The target is the transcriptional regulator MerD, from a mine drainage metagenome.

Target sequence: MSDPSRYTISQVARTARVISQARAYRVMELVRPCAVTAAGYQFFDDIGVERVCFIAVATRAGLPLVDLAKLLSSLDQGHSEEFQEACLQLHQRLKERRRSLTHFRRLLNRICTNAGMQSGPGITP

Starting nanobody, numbered sequentially along the chain: EVQLVESGGGLVQTGDSLRLSCAASGSISSSYAMAWFRQAPGKQRELVARVSGGGITYYADFAKVRFTISRDTAKQTVYLQMSSLRPEDTAVYYCAVQGAFNFYWGQGTQVTVSS

Structure prediction before any mutation:
């Protein structure tokens, strides 16, 4: 293992490609700094970076920040039953979203197939 | 595989001090946090104190004045100095090593504070 790294908020955002979201995640107490200077500048470690990356992926998949907060809070507090329940709830949300996306894809395919927007004779390659 | 061994628990009287220690066997990243949790009978396990790989400490409200966490990174050991103990501090105290999405837990050490 390498030496522990310390990252500024800007470095975390650049590494995880989530500059403004890193600040929002901190407001929700999802990511804690590993060090704070006397001037108030915050530094994050590899744990913080990994968590920001996880949150970014989850929010792009459409999962609510409140559910992610429940998952991470239960993990940090060692509440194993609550953590397992939060995991199951996130899986259920993903199943529901997959069903919704699949349904919409089928509707879209029907519209695209049946729109009658084609005109003119075929084109030879 | 990481194993955590707590020591230092016992039966004490109100006002006494105790020092808990916990050593990790196996290699852990120096970037992982080390922490103490406690669980009183019939209650959920709760954080007492945490120290990050960078040395930042965090304390639950009940612990801020009376408890001090510290770590020796070279020995992979975390300590909890408890002062002015009260009966409500009676619990099993657990050592933990925390990564981003995993915890390694000790088996716990009993602390009992009598009136």
């Amino acid at each position: 293992m390498s030496d522990p790294s310390r990252y500024t908020i800007s470095q975390v955002a650049r590494t995880a490609r989530v500059i403004s979201q890193a600040r929002a995640y901190r407001v929700m107490e999802l990511v804690r700094p590993c060090a704070v200077t006397a001037a108030g500048y915050q530094f994050f470690d590899d744990i913080g970076v990994e968590r920001v990356c996880f949150i970014a992926v989850a929010t792009r998949a459409g999962l609510p920040l409140v559910d992610l907060a429940k998952l991470l809070s239960s993990l940090d507090q060692g509440h194993s039953e609550e953590f397992q329940e939060a995991c199951l709830q996130l899986h259920q949300r993903l199943k529901e979203r997959r069903r919704s996306l699949t349904h919409f894809r089928r509707l879209l395919n029907r519209i695209c197939t049946n729109a009658g927007m084609q005109s003119g004779p075929g084109i030879t390659p | 595989e990481v194993q955590l061994v707590e020591s230092g628990g016992g039966l004490v009287q109100t006002g006494d001090s105790l020092r808990l220690s916990c050593a990790a066997s196996g290699s852990i990243s120096s970037s992982y946090a080390m922490a103490w949790f406690r669980q009183a009978p019939g209650k959920q396990r709760e954080l007492v104190a945490r120290v990050s790989g960078g040395g930042i400490t965090y304390y639950a409200d009940f612990a801020k004045v009376r408890f001090t966490i510290s770590r020796d990174t070279a020995k992979q050991t975390v300590y909890l100095q408890m002062s002015s103990l009260r009966p409500e501090d009676t619990a099993v105290y657990y050592c933990a090593v925390q990564g981003a999405f995993n915890f390694y837990w000790g088996q716990g050490t009993q602390v009992t504070v009598s009136s």

All structures and outcomes described here are model predictions, and none was measured in an experiment.

## Round 1: Phe101 and Phe103

The first changes are Phe101→Trp/Phe103→Gln, in the nanobody's CDR3. Phe101 lies against the target's helical residues Glu50, Arg51, Phe54 and Leu72, and Phe103 rests on the target's Leu75 and Asp76.

Computed binding goes up, and this variant becomes the parent, the design on which further changes are made. Trp101 keeps the old contacts, reaches Leu75 and hydrogen-bonds to Glu50. Gln103 stays against Leu75 and bonds to its backbone. Both add a hydrogen-bond donor that phenylalanine lacks, but this round cannot separate their effects.

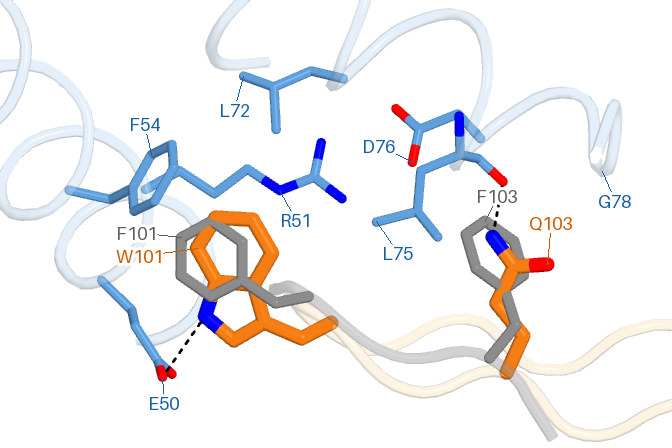
Phe101→Trp/Phe103→Gln, with old side chains in gray, new ones in orange, and target residues including Glu50, Phe54 and Leu75 in blue. Throughout, dashed lines are the polar contacts of just the one model drawn; only those that persist from model to model count as bonds in the text.

## Round 2: Tyr32 and Arg50

In Tyr32→Val/Arg50→Lys, the CDR1 tyrosine starts out against the target's Ile47. The CDR2 arginine bonds to the backbone of the target's Asp76 and sits near its like-charged Arg32.

The pair ranks worse and is dropped. Val32 only grazes Ile47, and Lys50 has no lasting contact, so either shorter side chain may be responsible.

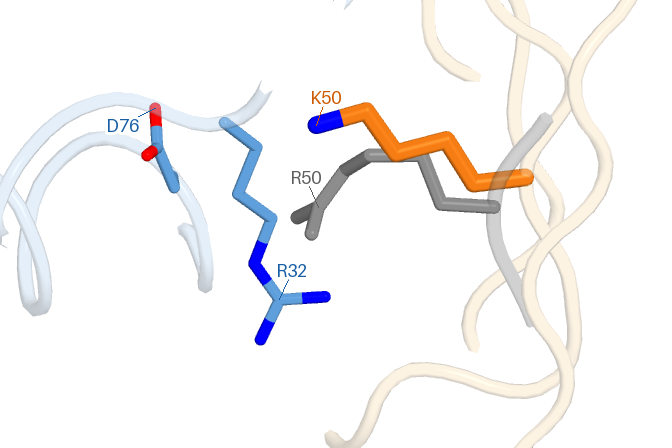
Arg50→Lys beside the target's Arg32 and Asp76.

## Round 3: Ser31 and Gly54

Next comes Ser31→Met/Gly54→Val. Ser31 in CDR1 touches the target's Asp45, while Gly54 in CDR2 forms a backbone-to-backbone hydrogen bond with the target's Cys34.

Computed binding holds level, and the parent stays. Met31 merely brushes Ile47, Val54 makes no stable contact, and the nanobody's Gln103 loses its bond to Leu75. Those interactions appear dispensable.

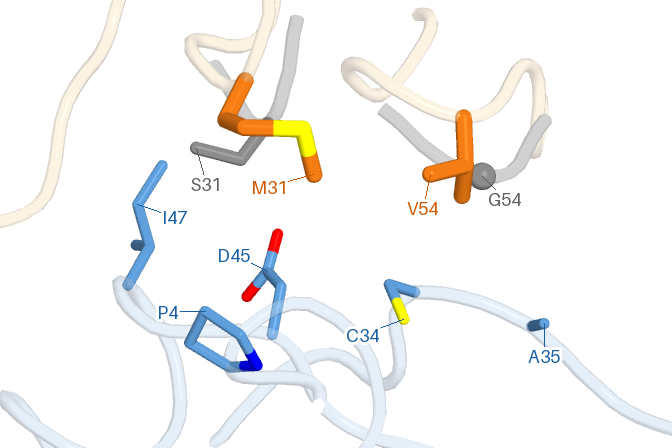
Ser31→Met/Gly54→Val near the target's Cys34, Asp45 and Ile47.

## Round 4: Tyr58

Tyr58→Met replaces a CDR2 residue that has no consistent contact with the target.

The variant ranks about the same and is not kept. Met58 settles against the target's Arg32 while the Gln103 hydrogen bond disappears, with no evident net benefit.

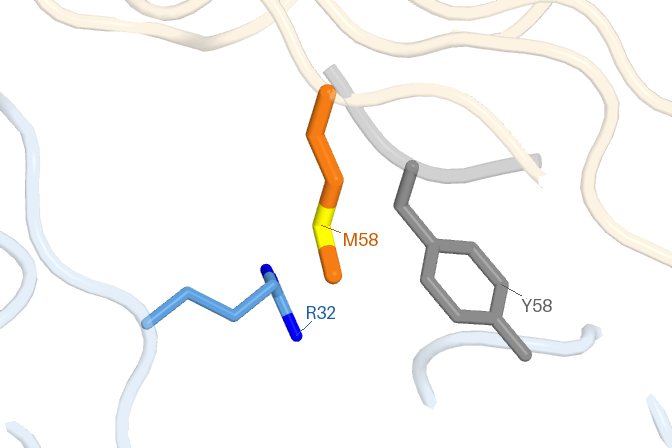
Tyr58→Met next to the target's Arg32.

## Round 5: Ser30, Arg50, Ser52 and Gly99

Ser30→Phe/Arg50→Tyr/Ser52→Met/Gly99→Trp spans all three CDRs. Arg50 and Ser52 bond to the target's backbone at Asp76 and Cys34, respectively. Ser30 skims the target's Pro4, and Gly99 its Ile47 and Arg51.

By the model, this variant is far less likely to bind, and it is discarded. It cannot be placed reliably on the target. Crowding is plausible, though no single change can be blamed.

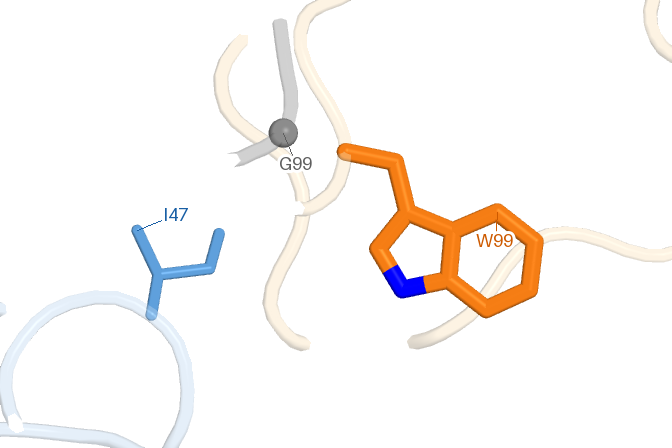
Gly99→Trp overlaid on the parent's pose, with the target's Ile47.

## Round 6: Ser29, Ser31, Gly54 and Gly99

The changes are Ser29→Thr/Ser31→Asp/Gly54→Asn/Gly99→Leu. Ser29 has no regular partner, while Ser31 meets the target's Asp45, Gly54 its Cys34, and Gly99 lightly its Ile47 and Arg51.

Computed binding drops sharply, leaving the parent in place. No dependable pose emerges. Asp31 might repel Asp45, or leucine might not fit where glycine was.

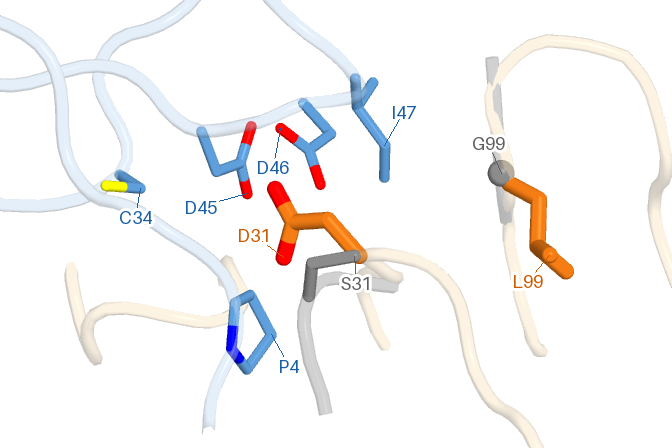
Ser31→Asp/Gly99→Leu superimposed on the parent's pose, near the target's Asp45, Asp46 and Ile47.

## Round 7: Trp101

Trp101→Ala removes the ring that bonds to the target's Glu50 and lies against its Arg51, Phe54, Leu72 and Leu75.

This is predicted to diminish binding, so the tryptophan stays. Ala101 reaches only Phe54, and small gains by the nanobody's Phe37 and Ala100 do not compensate. A methyl group probably leaves this largely hydrophobic site underfilled.

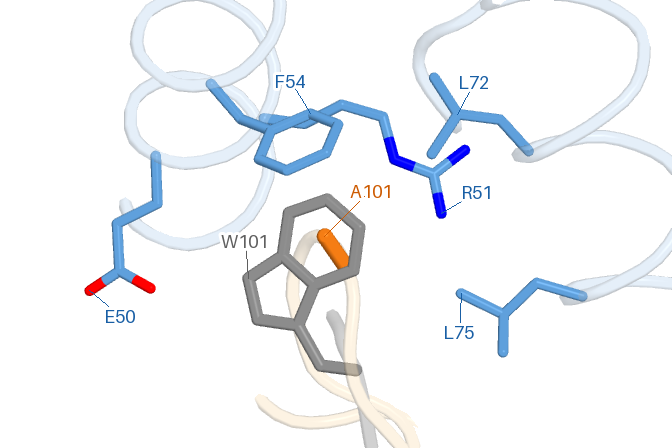
Trp101→Ala among the target's Glu50, Arg51, Phe54, Leu72 and Leu75.

## Round 8: Gly53, Gly54, Gly99 and Gln103

Gly53→Asp/Gly54→Ala/Gly99→Asn/Gln103→Leu alters CDR2 and CDR3. Gly53 has no persistent contact, and Gly99 is just within reach of the target's Ile47 and Arg51. Gly54 and Gln103 bond to the target's backbone at Cys34 and Leu75.

The result is inferior by the score and is set aside. Both bonds vanish, and the new side chains touch the target faintly at most, although the nanobody's Gln98 gains a bond to Asp76. Round 3 lost the same two bonds without cost, so looser packing at 103 or reduced loop flexibility may matter more.

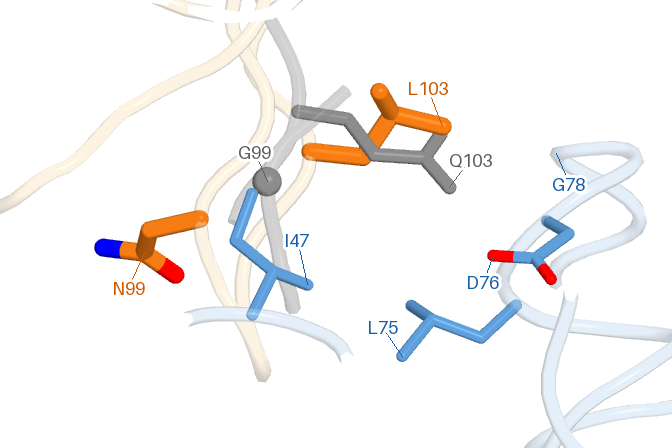
Gln103→Leu/Gly99→Asn with the target's Ile47, Leu75, Asp76 and Gly78.

## Round 9: Ser31, Arg50, Trp101 and Gln103

Ser31→Tyr/Arg50→Thr/Trp101→Ala/Gln103→Phe changes the residues that meet the target's Asp45, Asp76, Phe54 site and Leu75, in that order.

It ranks far worse and goes no further. The model finds no convincing arrangement for the complex. Ala101 was already costly alone, and the other changes presumably add to the loss.

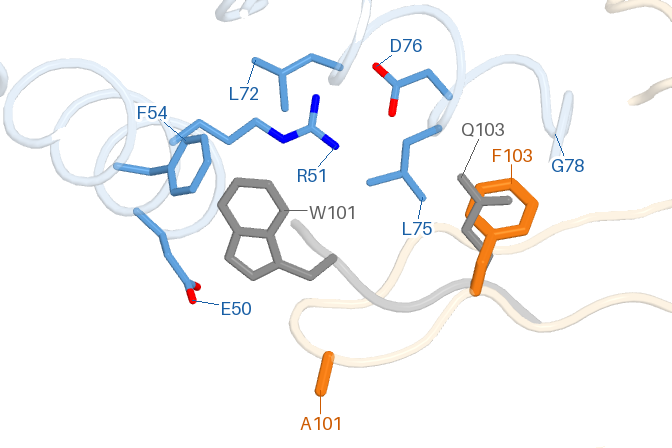
Trp101→Ala/Gln103→Phe laid over the parent's pose, with the target's Phe54, Leu72, Leu75 and Asp76.

## Round 10: Ser31, Ser52, Gly54 and Ala100

This round tries Ser31→Ala/Ser52→Trp/Gly54→Arg/Ala100→Ile. Ser31 touches the target's Asp45, and Ser52 and Gly54 bond to its Cys34. Ala100 in CDR3 rests on the target's Glu50 and bonds through its own backbone to Arg51.

Computed binding falls steeply, and the parent is retained. The pose is too uncertain to interpret, but extra bulk at close contacts may be the cause.

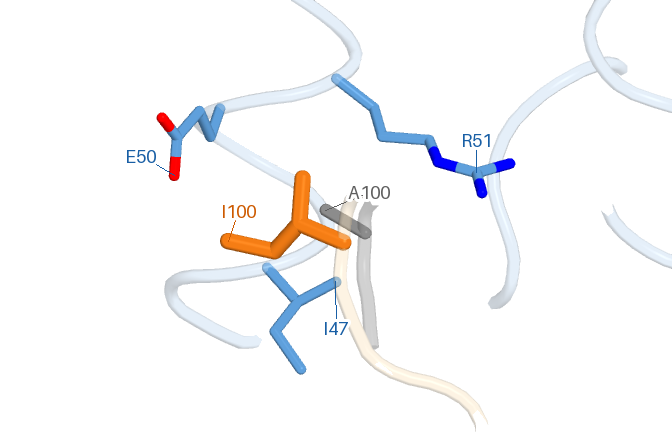
Ala100→Ile by the target's Ile47, Glu50 and Arg51.

## Round 11: Ser52

Ser52→Asp swaps the hydroxyl that bonds to the backbone of the target's Cys34 for a carboxylate.

The variant is about as likely to bind, by the model, and is not adopted. Asp52 touches Cys34 without the hydrogen bond, suggesting that this bond contributes little.

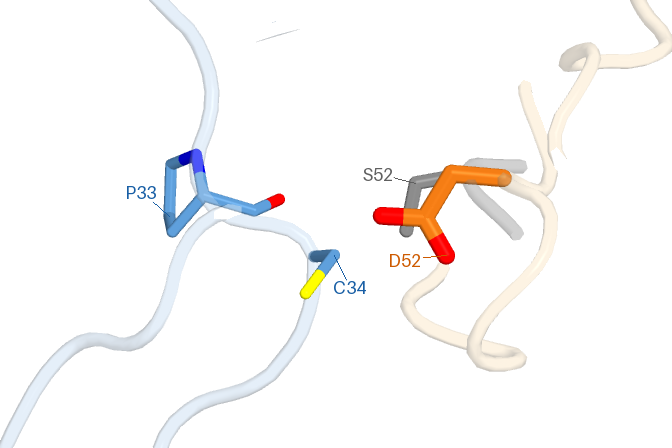
Ser52→Asp alongside the target's Pro33 and Cys34.

## Round 12: Arg50 and Trp101

In Arg50→Trp/Trp101→Asn, the arginine comes from between the target's Arg32 and Asp76, and the tryptophan from the site around its Phe54.

The pair is predicted to diminish binding greatly and is rejected. No trustworthy pose remains. Small, polar asparagine probably suits the hydrophobic site poorly, and Trp50 may also be too bulky.

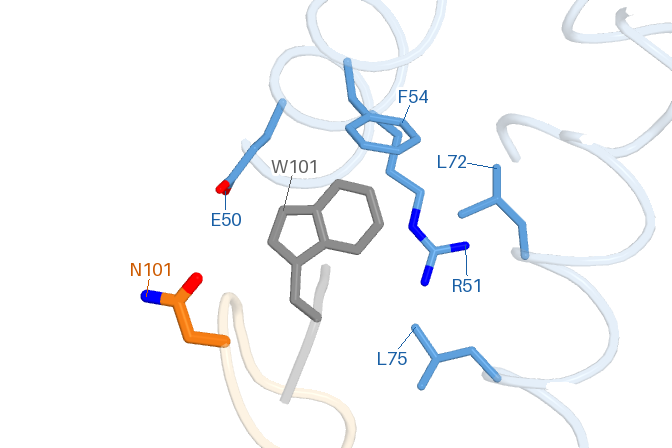
Trp101→Asn placed on the parent's pose, amid the target's Glu50, Phe54, Leu72 and Leu75.

## Round 13: Trp101

Trp101→Phe restores the starting residue, replacing the ring that bonds to the target's Glu50 and reaches its Phe54, Leu72 and Leu75.

The change is predicted to boost binding, giving a new parent. Phe101 touches the same residues without the Glu50 bond. Elsewhere, framework Gln44 bonds to the target's His79, and Gln103 loses its bond to Leu75. Aromatic packing thus seems more important than bonding to Glu50. This design differs from the start only by Phe103→Gln, so that change is beneficial on its own in the predictions.

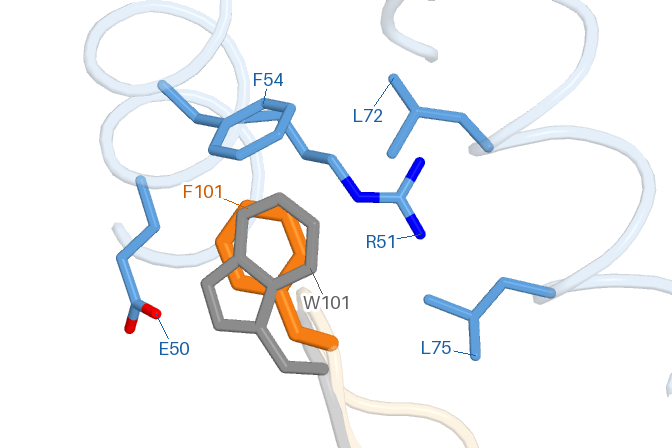
Trp101→Phe with the target's Glu50, Arg51, Phe54, Leu72 and Leu75.

## Round 14: Arg50, Ile56, Tyr58 and Phe101

The changes are Arg50→Gln/Ile56→Leu/Tyr58→Met/Phe101→Trp. Arg50 presses against the target's Arg32, which Tyr58 hardly touches. Ile56 in CDR2 covers the target's Pro33 through Val36, and Phe101 fills the site around Phe54.

This combination is superior by the score and becomes the parent. The pose shifts, and Gln50 hydrogen-bonds to Arg32 and the Pro33 backbone. Leu56 meets Arg6, Cys34 and Ala35, Met58 lies on Arg32, Pro33 and Val36, and Trp101 bonds to Glu50 again.

The nanobody's Gln98 also bonds to Arg32, and its Arg45 to the Gln77 backbone, while its Tyr32, Phe37 and Gln44 lose contacts. Relief of charge repulsion is a likely contributor, though four changes share this result.

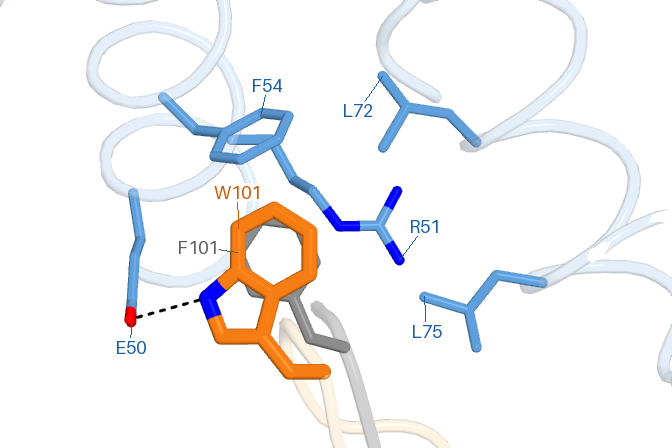
Phe101→Trp against the target's Glu50, Phe54, Leu72 and Leu75.

## Round 15: Leu56 and Trp101

Leu56→Glu/Trp101→Leu replaces the leucine touching the target's Arg6, Cys34 and Ala35, and the ring beside its Phe54.

Computed binding goes down, and neither change is kept. Glu56 forms a salt bridge with Arg6, but Leu101 reaches only Phe54. The nanobody's Gln50, Met58 and Gln98 lose their interactions with the target's Arg32. These losses apparently outweigh the salt bridge and some new packing by the nanobody's Tyr32 and Met58.

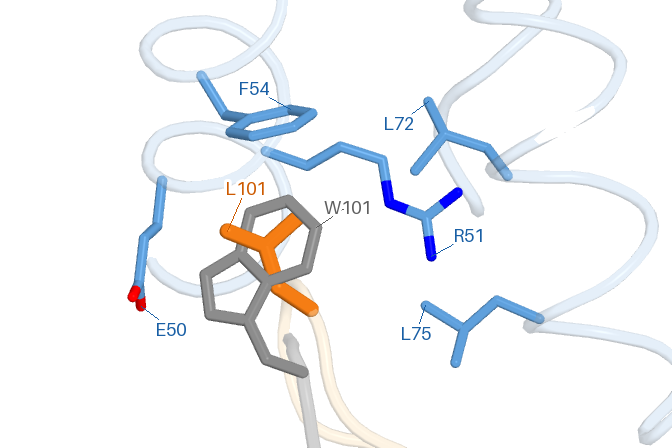
Trp101→Leu near the target's Phe54, Leu72 and Leu75.

## Round 16: Gln50

Gln50→Arg returns the original residue to a position now bonded to the target's Arg32 and Pro33.

The variant ranks worse, so glutamine remains. Both bonds disappear, two positive charges sit close together again, and the nanobody's Met58 slips off Arg32. This single change supports the inference that Arg32 prefers a neutral hydrogen-bond acceptor nearby.

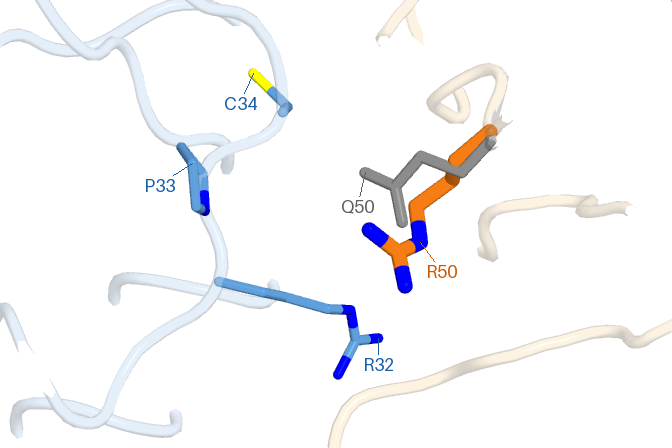
Gln50→Arg facing the target's Arg32, Pro33 and Cys34.

## Round 17: Ala33, Gln50, Gln98 and Gly99

Ala33→Met/Gln50→Ile/Gln98→Asn/Gly99→Val involves all three CDRs. Both glutamines bond to the target's Arg32, and Gln98 also to its Asp76 backbone. Ala33 and Gly99 graze the target's Ile47.

The variant is far inferior by the score and is abandoned. Its placement is unresolved. Isoleucine cannot make the side-chain bonds of Gln50, asparagine may be too short, and the other two changes could cause crowding.

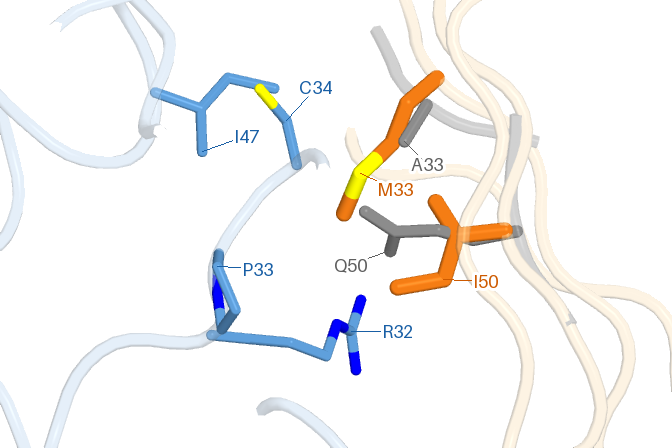
Gln50→Ile/Ala33→Met mapped onto the parent's pose, with the target's Arg32, Pro33, Cys34 and Ile47.

## Round 18: Gly99

Gly99→Lys adds a long, charged side chain where CDR3 only brushes the target's Ile47 and Arg51.

By the model, the variant is much less likely to bind, and the parent stands. This change alone leaves no credible pose. Every variant replacing Gly99 has fared worse, which suggests that the position has little room or needs a backbone shape that glycine allows.

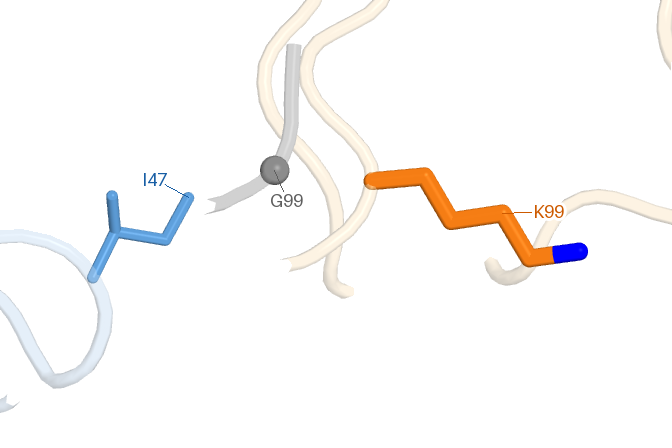
Gly99→Lys overlaid on the parent's pose, beside the target's Ile47.

## The final design

The best design overall comes from round 14 and carries Arg50→Gln/Ile56→Leu/Tyr58→Met/Phe101→Trp/Phe103→Gln. It ranks far better than the start, and its predicted interface is moderately confident.

Final sequence: EVQLVESGGGLVQTGDSLRLSCAASGSISSSYAMAWFRQAPGKQRELVAQVSGGGLTMYADFAKVRFTISRDTAKQTVYLQMSSLRPEDTAVYYCAVQGAWNQYWGQGTQVTVSS

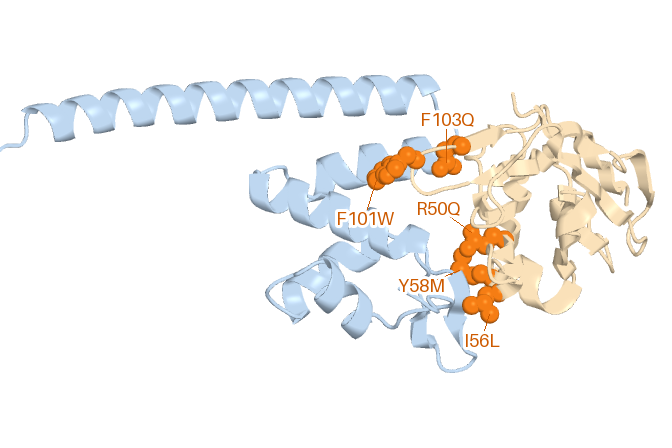
The whole final complex, with the target in pale blue, the nanobody in pale orange and the side chains that differ from the start as orange spheres.

## What this target wants

The predictions favor an aromatic ring at nanobody position 101, filling the site formed by the target's Glu50, Arg51, Phe54, Leu72 and Leu75. Both phenylalanine and tryptophan serve, with phenylalanine ahead in the only direct comparison. Beside it, they favor Gln103 against the target's Leu75 and keeping Gly99. Ala100 stays close to the target's Glu50 and Arg51.

Around the target's Arg32, the model prefers neutral hydrogen-bonding partners, supplied by Gln50 and Gln98. The hydrophobic Leu56 and Met58 cover the neighboring stretch from Pro33 to Val36, although neither shows a gain alone. Framework Arg45 and Trp105 complete the interface at the target's Gln77 and Gly78.

The predictions argue against a positive charge at position 50, a smaller nonaromatic residue at 101, replacing Gly99, and adding several bulky side chains at once to the nanobody's closely fitted loops.